# Edits to a minibinder against the Inhibitor I9 domain of subtilisin-like protease 12

The target is the Inhibitor I9 domain of subtilisin-like protease 12 from *Arthroderma gypseum*.

Target sequence: YIVVMKNGVSSHQFSSHVRWLKRAHRRNLAKRVAPFTEGLSSTWDIAGWQAYSGSFDKDTIQEILNHENVEFVEPNREMKA

Starting binder sequence: SERERLLERVMAQLLYFFNERAKEAKKNGETDVKKVVLKAMDDFFAYNAREGAYGLSKQELAKMRKELENDPKFRAIFKGLVKQLQ

All structures, and all judgments of whether an edit helps, harms or preserves binding, are computed rather than measured.

## Asparagine 28 to arginine, tyrosine 47 to glutamate, methionine 64 to isoleucine

The first variant combines these three edits, and the prediction is reduced binding. Only binder position 47, in helix 2, touches the target steadily, resting against target Met79 as either tyrosine or glutamate. Binder Glu51 gains a salt bridge to target Arg77, but binder Phe44 leaves Met79 and binder Gln13 loses its hydrogen bond to the Arg77 backbone.

A carboxylate is plausibly a poor partner for methionine, although the other edits may contribute. The starting sequence remains the working design.

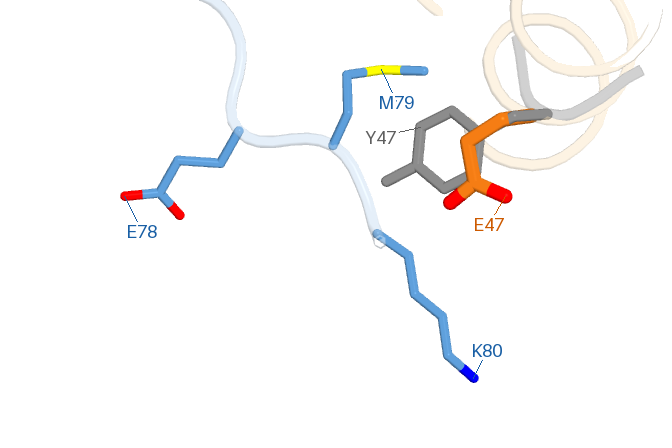
Tyrosine 47 to glutamate beside target Glu78, Met79 and Lys80, with the old side chain gray, the new one orange and target residues blue. Dashes in these pictures mark polar contacts in a single prediction; the text counts only contacts that most of the models share.

## Asparagine 19 to histidine, arginine 21 to glutamine, alanine 22 to valine

With these helix 1 edits, the binder is predicted to hold the target less tightly. Binder Asn19 hydrogen-bonds to target Ser42 and lies against target Trp44, whereas histidine touches and hydrogen-bonds to both. Positions 21 and 22 make no stable target contact, and binder Ala12 loses target Phe72. The larger ring may shift the helix, but no edit is isolated, and none is kept.

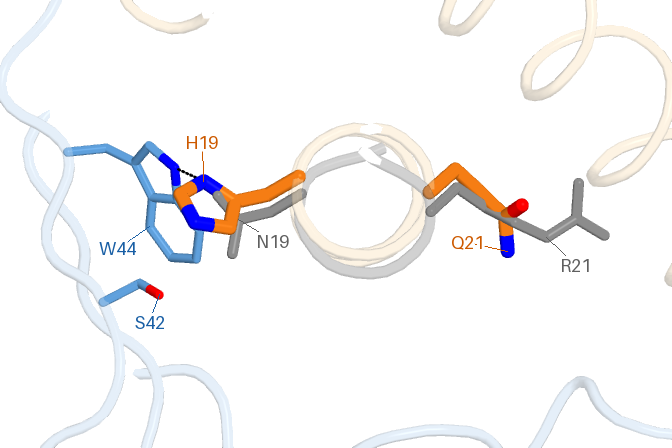
Asparagine 19 to histidine and arginine 21 to glutamine, with target Ser42 and Trp44.

## Leucine 81 to tryptophan

This variant is predicted to underperform the working design. In helix 4, both leucine and tryptophan contact target Ile46. Binder Lys23 gains a hydrogen bond to target Ser42, but binder Ala12 separates from target Phe72, and binder Gln13 from target Arg77. The indole finds no additional partner, and its bulk may change how helix 1 sits. Leu81 stays.

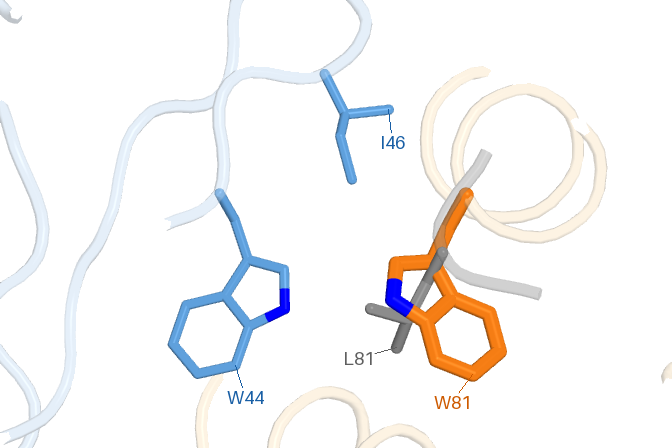
Leucine 81 to tryptophan, with target Trp44 and Ile46.

## Tyrosine 47 to isoleucine

For this edit, the computed call is improved binding. Tyrosine contacts only target Met79, while isoleucine also reaches Lys80 and Ala81 at the end of the target chain. Binder Arg50 gains a hydrogen bond to the Lys80 backbone, although binder Gln13 loses its bond to the backbone of target Arg77.

A compact, branched hydrophobic side chain may let the target's tail settle closer to helix 2. Ile47 enters the working design.

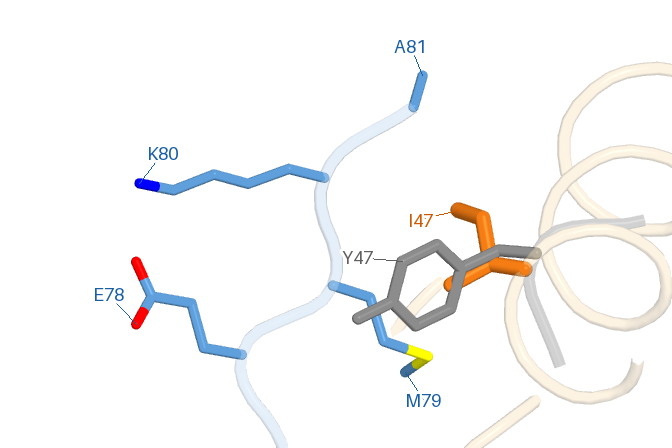
Tyrosine 47 to isoleucine, with target Glu78, Met79, Lys80 and Ala81.

## Isoleucine 47 to glutamate

As for glutamate at this position, the binder is expected to bind more loosely. Glu47 retains target Met79 but gives up target Lys80 and Ala81, and the hydrogen bond from binder Arg50 to the Lys80 backbone disappears. Binder Gln13 regains its bond to the backbone of target Arg77, apparently without making up the difference. Here glutamate is the only edit, which supports the inference that its charge suits the surface around Met79 poorly. Ile47 is retained.

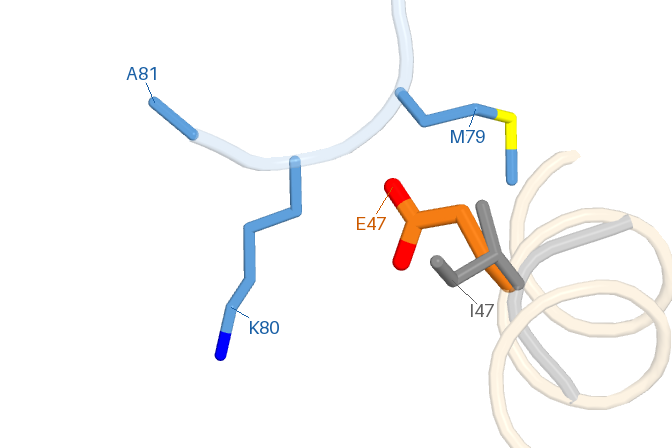
Isoleucine 47 to glutamate, with target Met79, Lys80 and Ala81.

## Alanine 12 to methionine

Relative to the working design, this edit greatly weakens the predicted association. Binder Ala12, in helix 1, sits against target Phe72, and methionine extends further to target Val4 and Trp49. Its neighbours lose ground: binder Arg9 no longer packs against target Phe72 and Glu74, and binder Met11 leaves Trp49.

The longer side chain probably props the helix away from the target's sheet, where a methyl group allows a close approach. Ala12 stays.

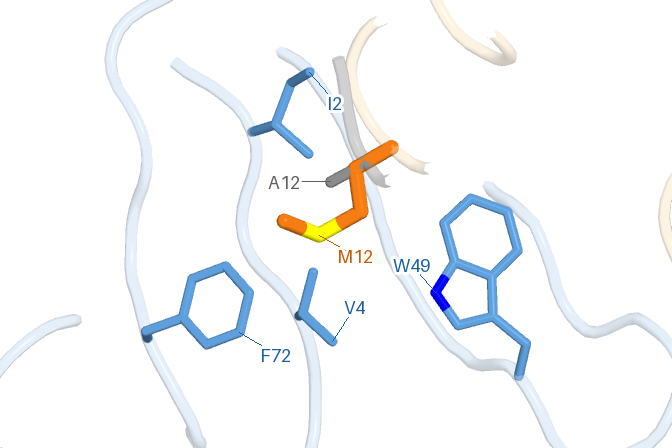
Alanine 12 to methionine, with target Ile2, Val4, Trp49 and Phe72.

## Glutamine 13 to lysine

This variant places lysine in helix 1, and the prediction is reduced binding. Binder Gln13 lies against target Glu74 and Arg77 and hydrogen-bonds to the backbone of target Pro75. Lysine forms salt bridges with target Glu74 and Glu78 but loses the Pro75 bond and the Arg77 contact. Binder Tyr16 also loses target Asn76, and binder Phe17 loses target Met79.

The neutral amide seems to fit this loop in a way that charge pairing cannot replace. Gln13 is retained.

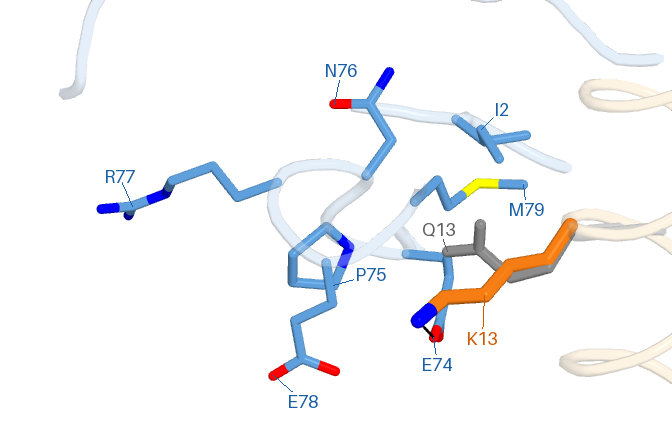
Glutamine 13 to lysine, with target residues including Glu74, Pro75, Arg77, Glu78 and Met79.

## Isoleucine 47 to tryptophan

With tryptophan here, the modelled binder holds the target less tightly. The indole spans target Arg77 through Lys80 and hydrogen-bonds to the Lys80 backbone, but lacks isoleucine's contact with target Ala81. Binder Arg50 loses its own bond to that backbone, and binder Phe44 loses target Met79. The large ring may therefore gain its contacts at the expense of its helix 2 neighbours. The working design keeps Ile47.

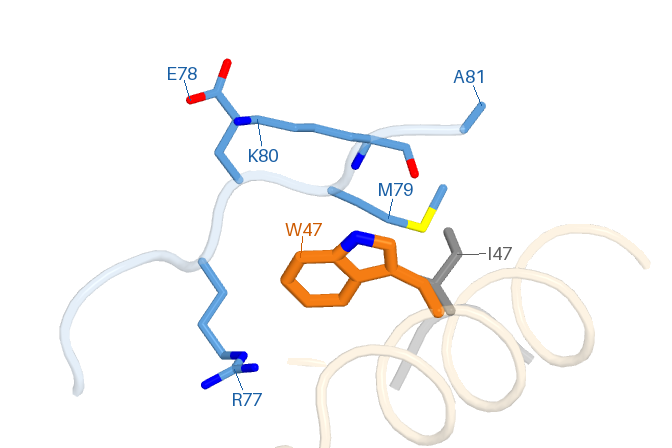
Isoleucine 47 to tryptophan, with target Arg77 through Ala81.

## Arginine 3 to tyrosine

This variant is predicted to outperform the working design slightly. Position 3 lies near the start of helix 1, and neither side chain makes a lasting contact with the target. A hydrogen bond appears elsewhere, between binder Gln84 and the backbone of target Thr43, but the contacts do not explain how the edit produces its small gain. Tyr3 is carried forward.

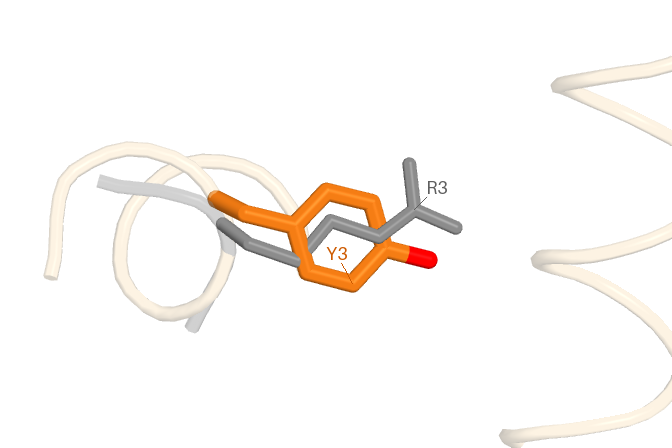
Arginine 3 to tyrosine, with no target residue near enough to be drawn.

## Glutamate 8 to alanine, methionine 11 to glutamine, tyrosine 16 to asparagine

For these helix 1 edits, the computed call is improved binding. Binder Ala8 keeps the contact that glutamate makes with target Phe72, while Gln11 only grazes target Trp49, against which methionine packs. Binder Asn16 retains target Ile2 and exchanges target Ser53 and Asn76 for Trp44. Binder Lys73 loses a hydrogen bond to target Asn7.

Smaller side chains at positions 8 and 16 may seat the helix more comfortably, and alanine removes a charge beside an aromatic ring. The contacts offer no clear explanation, however, and the gain belongs to the set. All three edits join the working design.

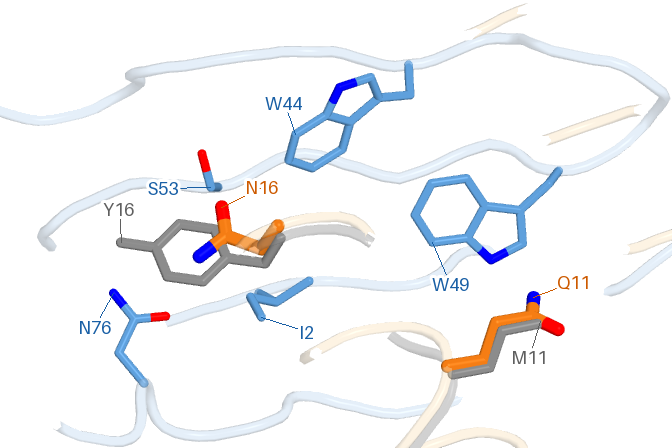
Tyrosine 16 to asparagine and methionine 11 to glutamine, with target Ile2, Trp44, Trp49, Ser53 and Asn76.

## Phenylalanine 17 to tyrosine, asparagine 19 to serine, isoleucine 47 to tyrosine

As for this combination, binding is expected to be slightly looser. Binder position 17 contacts target Met79 with either ring. Binder Tyr47 also rests against Met79, which Ile47 only brushes in the current working design. Binder Ser19 scarcely reaches target Ser42 and Trp44, losing asparagine's hydrogen bond and packing. Serine's shorter reach could account for the small decline, but it is not tested alone. The edits are dropped.

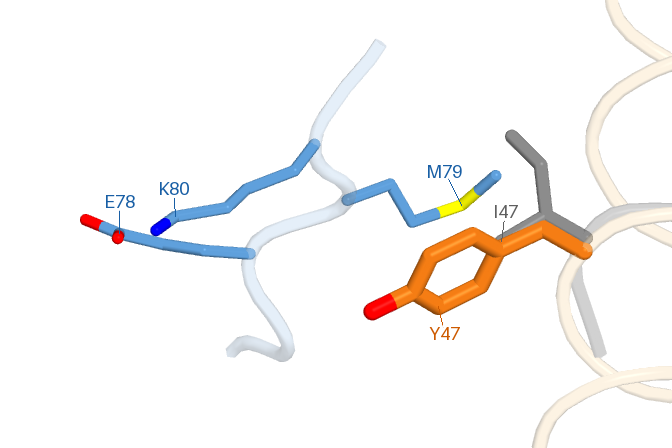
Isoleucine 47 to tyrosine, with target Glu78, Met79 and Lys80.

## Asparagine 16 to valine, asparagine 19 to leucine, lysine 73 to glutamine

Relative to the working design, these edits greatly weaken the modelled association. Binder Val16 preserves the contacts with target Ile2 and Trp44. Binder Leu19 keeps Trp44, but its side chain cannot hydrogen-bond to target Ser42. Position 73, in helix 4, is marginal to the interface with either residue.

Hydrogen bonds from binder Gln13 to target Glu74 and from binder Gln84 to the target Thr43 backbone also disappear. Loss of polar anchoring is a plausible cause, though the edits cannot be separated. The working design is unchanged.

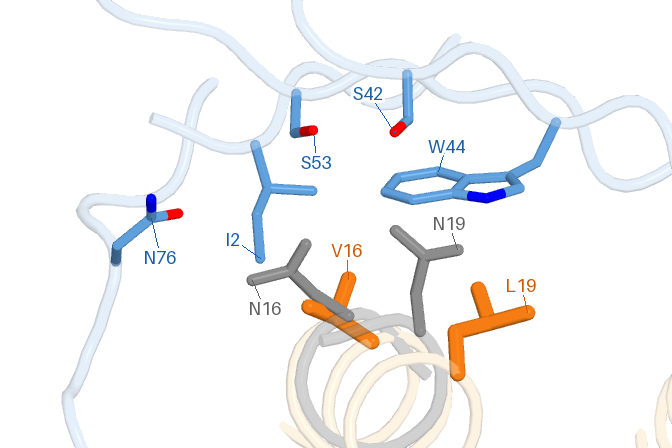
Asparagine 16 to valine and asparagine 19 to leucine, with target Ile2, Ser42, Trp44, Ser53 and Asn76.

## Alanine 12 to isoleucine

This variant puts a branched side chain at position 12, and the prediction is greatly reduced binding. Isoleucine keeps target Phe72 and adds target Ile2 and Val4. However, binder Ala8 and Arg9 both lose Phe72, and binder Gln13 loses its hydrogen bond to target Glu74. Methionine gives a similar pattern, suggesting that this site lacks room for a large side chain of either shape. Ala12 stays.

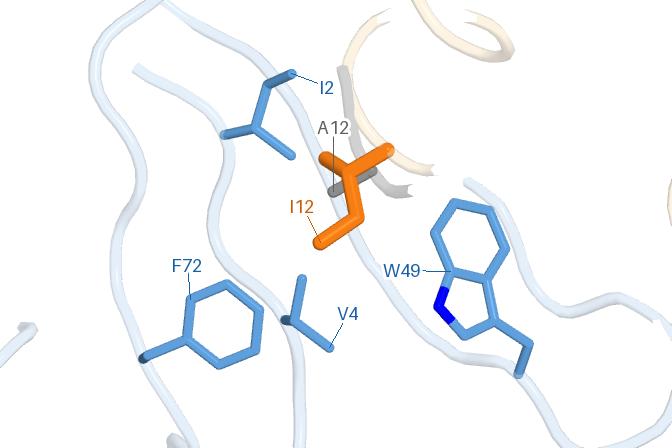
Alanine 12 to isoleucine, with target Ile2, Val4, Trp49 and Phe72.

## Asparagine 16 to phenylalanine, phenylalanine 17 to tyrosine, isoleucine 77 to histidine

With these edits, the binder is predicted to bind far less tightly. Binder Phe16 keeps target Ile2 but trades target Trp44 for Ser53 and Asn76, while binder Tyr17 stays on target Met79. In helix 4, His77 retains target Trp49 and adds a hydrogen bond to the backbone of target Ala47.

Binder Gln13, Asn19 and Gln84 lose their hydrogen bonds to target Glu74, Ser42 and Thr43, respectively. Bulk at position 16 or polarity at position 77 could disturb the fit, but neither is isolated. None of the edits is kept.

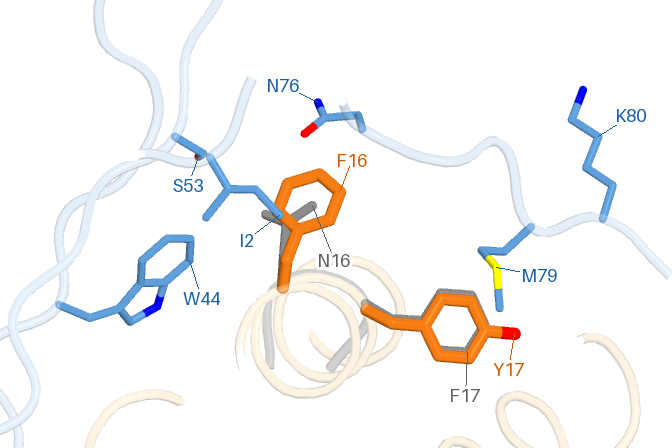
Asparagine 16 to phenylalanine and phenylalanine 17 to tyrosine, with target residues including Ile2, Trp44, Ser53, Asn76 and Met79.

## The resulting design and the target's preferences

The best design overall carries arginine 3 to tyrosine, glutamate 8 to alanine, methionine 11 to glutamine, tyrosine 16 to asparagine and tyrosine 47 to isoleucine. It is predicted to bind far better than the starting design, and its interface is modelled with confidence.

Final binder sequence: SEYERLLARVQAQLLNFFNERAKEAKKNGETDVKKVVLKAMDDFFAINAREGAYGLSKQELAKMRKELENDPKFRAIFKGLVKQLQ

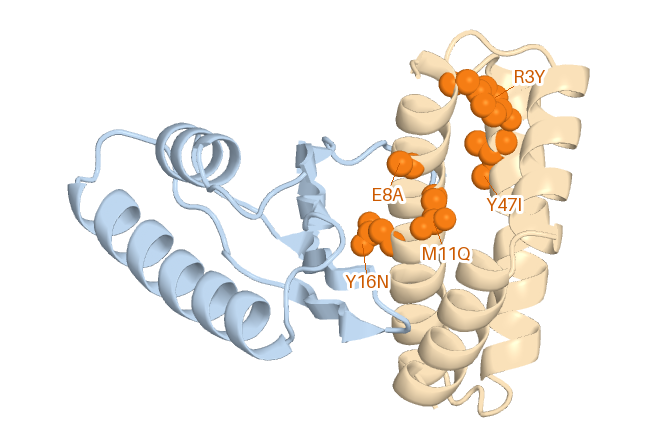
The whole final complex, with the target pale blue, the binder pale orange and side chains that differ from the start as orange spheres.

The predictions favor a binder whose helix 1 lies close against the target's sheet. Binder position 12 needs a small side chain, alanine, which joins Ala8 and Arg9 against target Phe72, while Arg9 also pairs with target Glu74. Neutral amides are favored further along: binder Gln13 bonds to target Glu74 and Pro75, Asn16 lies against target Ile2 and Trp44, and Asn19 bonds to target Ser42. The evidence for positions 8, 16 and 19 comes only from combined edits.

Hydrophobic side chains complete the modelled interface, with binder Leu15 and Ile77 on target Trp49, binder Leu81 on target Trp44 and Ile46, and binder Phe17 and Phe44 on target Met79. Isoleucine is the preferred residue among those tried at binder position 47, although its contact is slight in the final model.

The predictions disfavor bulk at binder position 12, lysine at 13, glutamate at 47 and tryptophan at 47 or 81. They favor side chains that preserve their neighbours' contacts over larger ones that add contacts of their own at those neighbours' expense.